Researcher: A leucine on a loop near the end of the target lies against our binder's first helix. The target is an Lrp/AsnC family transcriptional regulator from Niveispirillum.

Target sequence: MISLDNFDVKLLSAIQEKGDITLSELAEKVCLSSSQCSRRLQRLREEGYVSRITALLSPQKLGFSLKSYVVVTLRSHATEHTSEFSGFVQSSPQILECCMLTGDADYMLKVVAADLKAFDHFVQGLLRLPCIATVRSSLVLRDLKETTDLPLPL

Starting binder: NEFLEALKEFLKRQNMSVKEFIEFLREKAEEAKKPNPYLVVLDGEETKAPKIIFYGSGKPIPSEDYEDLLEQFEEFIKVLEELAKEE

Structure prediction before any mutation:
């Protein structure tokens, strides 16, 4: 059930751009009282429009100098293989995202590592899994655009 | 060339010289001859900059496919060797 009005959308737009925005800043930006902003944000969170609030960290400043997209094909889709792969993914903090894809490949991983040597070590661990048929990694040389902002209708 | 510029930026973030990168790539090329190969695949059309893809198949690479990859690999190494001399 869609229950968002224009004020709700403006509030969501503002908080996704600046997660530490104050109620007073929000009120001014959206033209509502601070109490109305607070009540609406609480409802939006309770209804699941805001999944969570976190900080975005600088990978480079924190020593994660390498990012890679890794495409994986499993030997089969039998439960034994998919469970093994899923377990590896869940236990690997280097894997920031894992999604199943349509097409020829089975999964795509977003992986971070300290450097090329650490990444190579990670891939060797992945290749040791019996469930793995192929692994193809592409190193990110340069980021041209990276955003978490959704294109909300305003 | 924009690919080579981006590659230099990447290597700088790795604290890795171009010569060290060449050594790494040669190690990976030798691994392609073994069971459970993990190799660097270079892919590019005649008019495009080469790409670097790390590939593992879990199976030995057929010798015909491997020789084609080695040819592309050696051409890319020549480009890197010239890049290393840029100083």
């Amino acid at each position: 059930m869609i229950s968002l009005d224009n004020f709700d959308v403006k509030l969501l737009s503002a908080i996704q751009e600046k997660g530490d925005i104050t109620l007073s800043e929000l009120a001014e930006k959206v033209c509502l009282s601070s109490s109305q902003c607070s009540r609406r944000l609480q409802r939006l969170r309770e209804e699941g429009y805001v999944s969570r609030i976190t900080a975005l960290l600088s990978p480079q400043k924190l020593g994660f100098s390498l990012k890679s997209y890794v495409v994986v094909t499993l030997r089969s889709h039998a439960t034994e293989h998919t469970s093994e792969f899923s377990g590896f993914v869940q236990s690997s903090p280097q894997i920031l995202e894992c999604c199943m894809l349509t097409g020829d490949a089975d999964y795509m991983l977003k992986v971070v590592a300290a450097d090329l040597k650490a990444f190579d070590h990670f891939v060797q661990g992945l290749l040791r899994l019996p469930c793995i048929a192929t692994v193809r990694s592409s190193l990110v040389l340069r980021d041209l655009k990276e955003t978490t902002d959704l294109p909300l209708p305003l | 060339n924009e690919f080579l510029e981006a590659l230099k930026e990447f290597l700088k973030r790795q604290n890795m010289s171009v010569k060290e990168f060449i050594e790494f790539l040669r190690e990976k090329a030798e691994e392609a001859k073994k069971p459970n190969p993990y190799l660097v695949v270079l892919d590019g059309e005649e008019t495009k900059a080469p790409k670097i893809i790390f590939y593992g198949s879990g199976k030995p690479i057929p010798s015909e496919d491997y020789e084609d990859l080695l040819e592309q690999f050696e051409e890319f190494i020549k480009v890197l060797e010239e890049l290393a001399k840029e100083e």

Modeller: That is the target's Leu141, flanked by a strand and a nearby helix. Every structure and outcome here is inferred from a computed model of the interface, not measured.

Researcher: In the binder's second helix, Phe21 and Phe24 rest on target Leu116, with Phe24 also touching Asp120. Tell me what phenylalanine 21 to leucine plus phenylalanine 24 to glutamine does to affinity.

Modeller: It lowers predicted affinity, and the binder's placement becomes uncertain. Losing both rings probably uncovers Leu116, though their effects can't be separated.

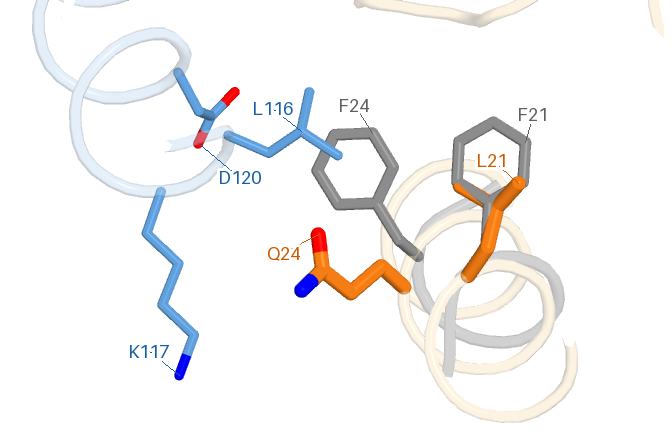
Phenylalanine 21 to leucine and 24 to glutamine near target Leu116, Lys117 and Asp120, with old side chains gray, new ones orange and target residues blue. Throughout, dashed lines are the polar contacts of just the one model drawn; a bond that most other predictions lack is treated as absent in the text.

Researcher: First-helix Phe10 nestles against target Leu66, Leu139 and Leu141; Ser57, in the second strand, grazes Ala133 and Thr134. Does phenylalanine 10 to isoleucine with serine 57 to glycine outperform the running best?

Modeller: No, it is predicted to underperform badly, with no reliable binding position. Isoleucine is hydrophobic too, but may be too short to span those leucines.

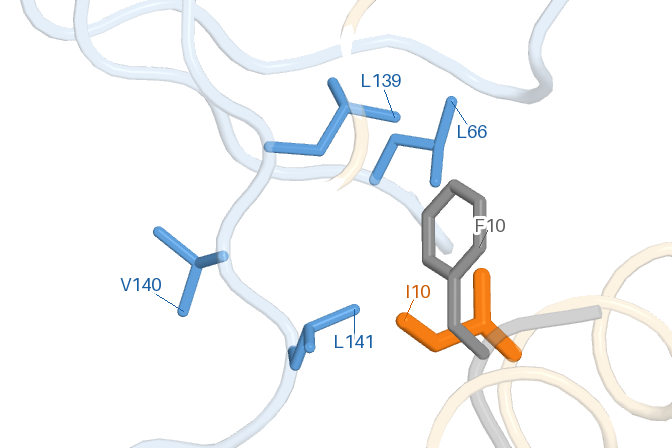
Phenylalanine 10 to isoleucine, with target Leu66, Leu139 and Leu141.

Researcher: In the binder's loops, Ser17 makes no lasting contact and Tyr38 leans on target Val123 and Leu127. Would serine 17 to threonine and tyrosine 38 to phenylalanine be worth keeping?

Modeller: Not especially; predicted binding barely changes. Thr17 stays clear and Phe38 keeps both contacts, so the hydroxyl seems dispensable in this design.

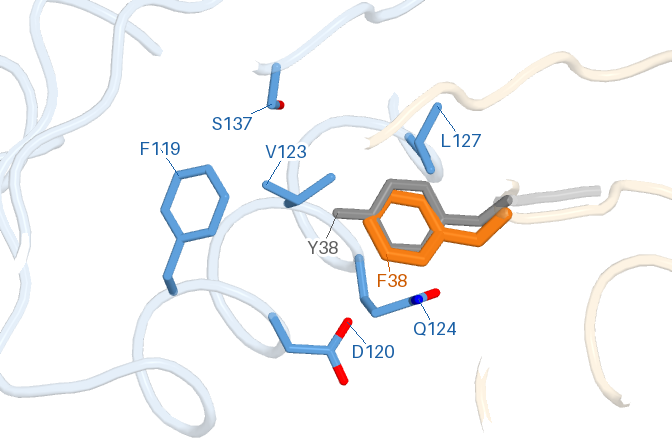
Tyrosine 38 to phenylalanine, near target Asp120, Val123 and Leu127.

Researcher: First-helix Glu2 forms a salt bridge with target Arg142, and second-strand Tyr55 covers Thr134 and Arg136. What happens with glutamate 2 to threonine and tyrosine 55 to methionine?

Modeller: Predicted affinity holds steady. Thr2 only brushes Arg142, and Met55 skims Val135 and Arg136. Neither original contact looks essential, perhaps because Glu9 also pairs with Arg142 and the strand binds through its backbone.

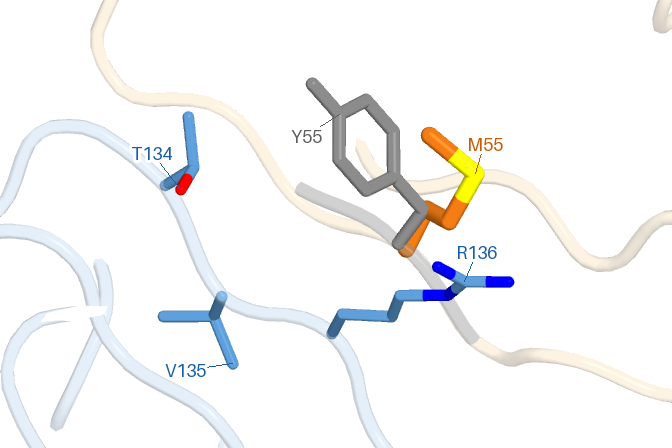
Tyrosine 55 to methionine, with target Thr134, Val135 and Arg136.

Researcher: Leu39 in the first strand and Ala84 in the third helix are off the interface. Tell me what leucine 39 to isoleucine and alanine 84 to glutamate do.

Modeller: They leave expected affinity about unchanged, and neither new residue engages the target.

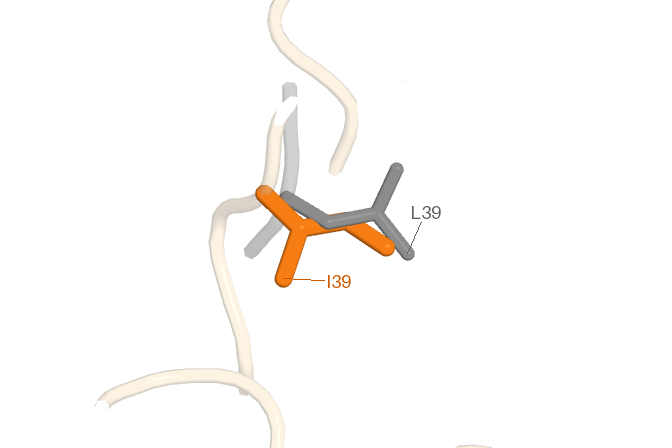
Leucine 39 to isoleucine, with no target residue close enough to draw.

Researcher: First-helix Arg13 hydrogen-bonds to target Leu141's backbone, and second-strand Gly56 pairs backbone to backbone with Val135. Does arginine 13 to threonine with glycine 56 to isoleucine beat the running best?

Modeller: No, it underperforms in the prediction. Thr13 makes a backbone hydrogen bond with target Ser65 instead, while Ile56 keeps the pairing and presses on Leu127 and Val135. The added packing doesn't translate into a gain.

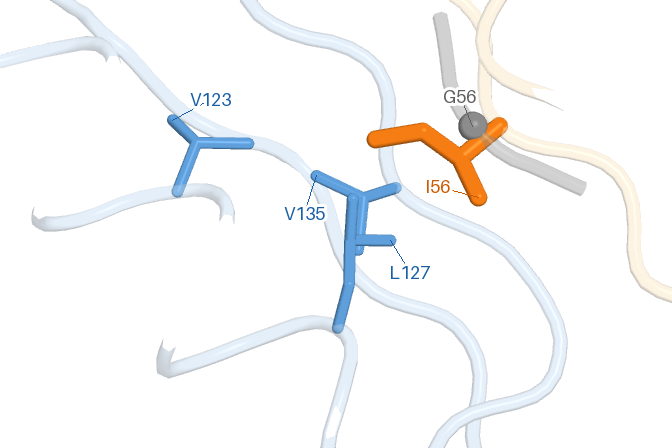
Glycine 56 to isoleucine, with target Val123, Leu127 and Val135.

Researcher: Take Phe10, on the target's leucine cluster, and Phe24, on Leu116 and Asp120. Would phenylalanine 10 to methionine and phenylalanine 24 to arginine be worth adopting?

Modeller: No, predicted binding declines sharply, and no dependable arrangement emerges. Arginine could in principle pair with Asp120, but these flexible chains probably replace flat hydrophobic rings poorly.

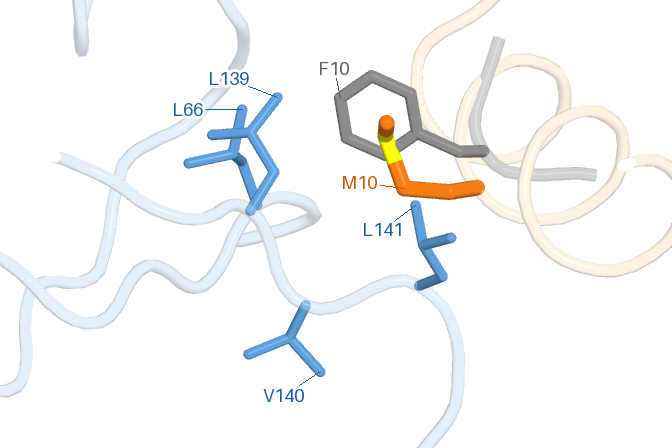
Phenylalanine 10 to methionine, with target Leu66, Leu139 and Leu141.

Researcher: What happens with glutamate 2 to asparagine, at the bridge to target Arg142, and phenylalanine 10 to isoleucine, at the leucine cluster?

Modeller: Predicted affinity falls, and the placement is again uncertain. Since a design with Thr2 managed without that bridge, Ile10 is the likelier cause.

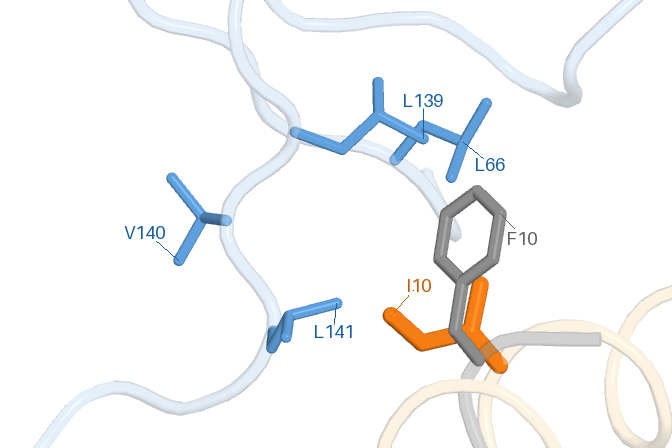
Phenylalanine 10 to isoleucine, beside target Leu66, Leu139 and Leu141.

Researcher: Return to the residues bonding with the backbones of target Leu141 and Val135. Tell me what arginine 13 to threonine does with glycine 56 to histidine.

Modeller: It leaves modelled affinity about unchanged. Thr13 hardly reaches target Ser65. His56 keeps the pairing and meets Val123, Leu127 and Val135, while binder Tyr38 loses Val123. Only position 56 differs from the isoleucine design, so a flat ring may fit there more easily than a branched chain.

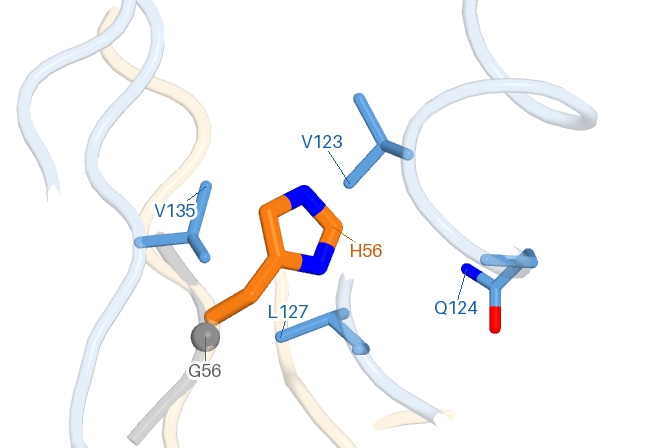
Glycine 56 to histidine, with target Val123, Leu127 and Val135.

Researcher: The binder's loop Pro37 and third-helix Asp65 have no persistent target contact. Does proline 37 to glycine with aspartate 65 to glutamate outperform the running best?

Modeller: Yes, it is predicted to, and it becomes the running best. Gly37 grazes target Leu127 and Glu65 stays clear. Binder Tyr38 now hydrogen-bonds to target Asp120, and Lys28 packs against that aspartate. A looser loop might allow this, but neither mutation is isolated.

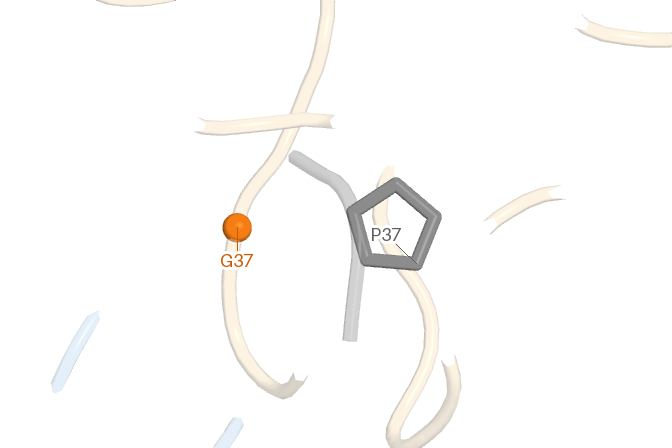
Proline 37 to glycine, with no target residue close enough to draw.

Researcher: Phe24 still rests on target Leu116 and Asp120, while Ser57 skims Leu127, Ala133 and Thr134. Would phenylalanine 24 to isoleucine and serine 57 to glycine be worth keeping?

Modeller: No, computed binding declines. Gly57 keeps the light contacts, but Ile24 loses hold of the target and binder Lys28 stops packing against Asp120. The missing ring seems the likelier cause.

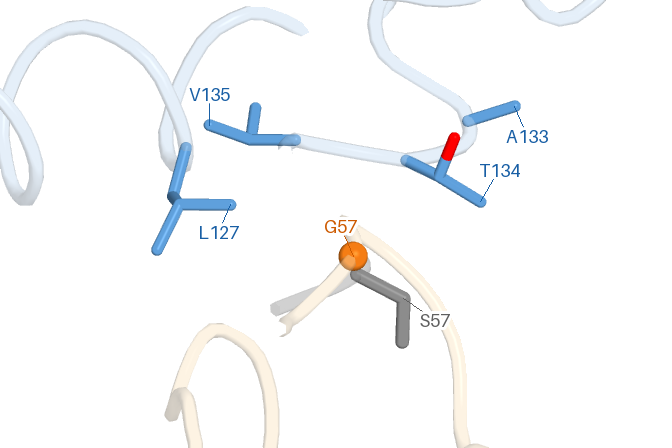
Serine 57 to glycine, with target Leu127, Ala133, Thr134 and Val135.

Researcher: What happens with phenylalanine 10 to proline, at the leucine cluster, and tyrosine 55 to tryptophan, over target Thr134 and Arg136?

Modeller: Predicted affinity falls steeply. Pro10 retains only Leu141, and Trp55 only Arg136. Binder Phe3 and Arg13 let go of Leu141, and Gln14 loses target Ser65's backbone. Proline probably distorts the helix besides removing the ring.

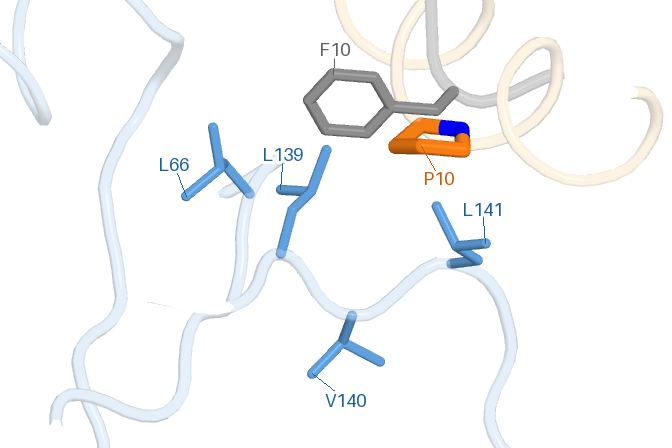
Phenylalanine 10 to proline, with target Leu66, Leu139 and Leu141.

Researcher: Second-strand Lys51 and loop Pro60 make no regular target contact. Tell me what lysine 51 to serine and proline 60 to glycine do.

Modeller: They raise predicted affinity, and both carry forward. Neither new residue engages the target, but binder Phe54 now reaches target Leu116 and Phe119. The strand may settle more snugly.

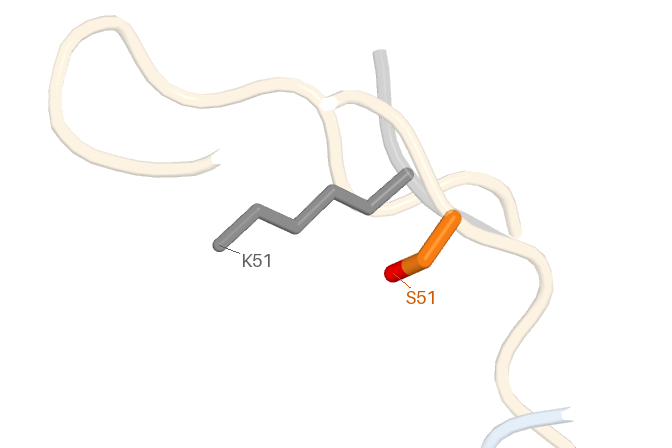
Lysine 51 to serine, with no target residue close enough to draw.

Researcher: Loop Thr47 and third-helix Phe76 also lie off the interface. Does threonine 47 to aspartate with phenylalanine 76 to leucine beat the running best?

Modeller: Yes, in the prediction, so both stay. Neither binds the target directly. Binder Asn36 trades target Leu127 for packing and a hydrogen bond with Gln124, and binder Gly58's backbone bonds to Arg75. The contacts don't reveal how the mutations cause this.

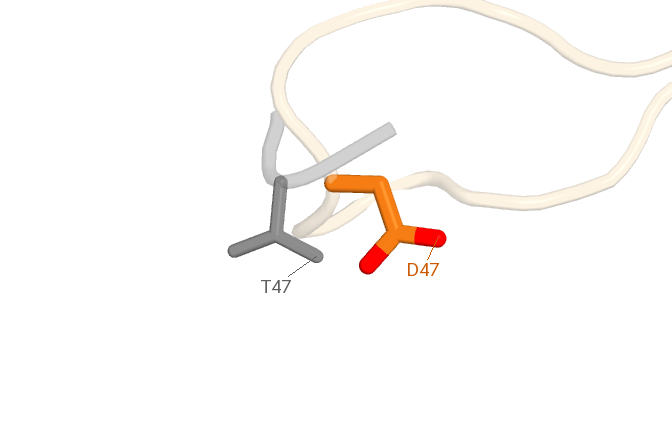
Threonine 47 to aspartate, with no target residue close enough to draw.

Researcher: In the first helix, Phe3 sits on target Leu141 and Leu7 brushes it. Would phenylalanine 3 to glycine and leucine 7 to valine be worth adopting?

Modeller: Not especially; expected binding barely changes. Both new residues only graze Leu141, which binder Ala6 and Phe10 may cover sufficiently.

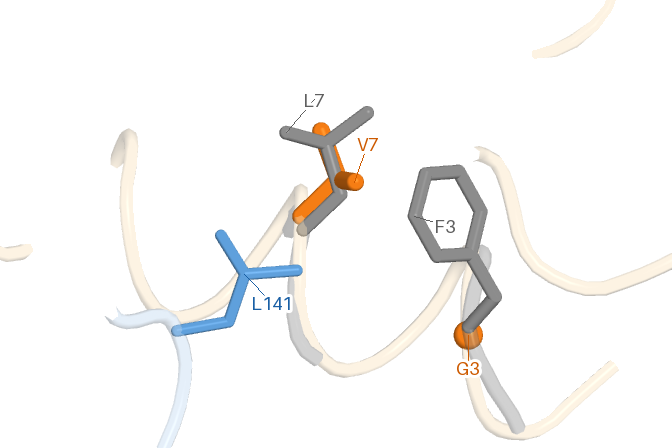
Phenylalanine 3 to glycine and leucine 7 to valine, with target Leu141.

Researcher: Which design is best overall?

Modeller: The one carrying Gly37, Asp47, Ser51, Gly60, Glu65 and Leu76. Its modelled interface is confident, and it is predicted to bind far better than the start.

Final binder: NEFLEALKEFLKRQNMSVKEFIEFLREKAEEAKKPNGYLVVLDGEEDKAPSIIFYGSGKGIPSEEYEDLLEQFEELIKVLEELAKEE

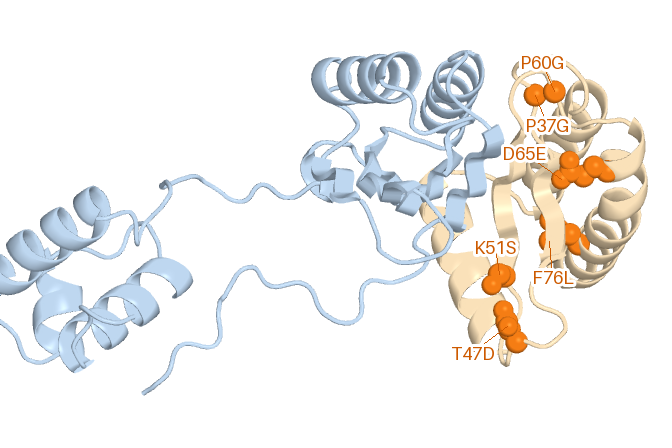
The final complex, target pale blue and binder pale orange, with side chains that differ from the start as orange spheres.

Researcher: What does this target want from a binder?

Modeller: The predictions favor aromatic rings on its leucines: binder Phe10 on Leu66, Leu139 and Leu141, and Phe24, alongside Phe21, on Leu116. Every design replacing Phe10 or Phe24 fares worse, though always with a second mutation, so avoid shorter, flexible or polar replacements there, and proline in the first helix.

The favored design also pairs the backbones of binder Phe54 and Gly56 with target Ser137 and Val135, and offers target Asp120 a positive charge from Lys28 and a hydroxyl from Tyr38. Binder positions 2, 3 and 13 look more forgiving, while isoleucine at 56 is best avoided. The predicted gains come from mutations outside the direct contacts, including prolines changed to glycine in loops, which may help the existing interface settle.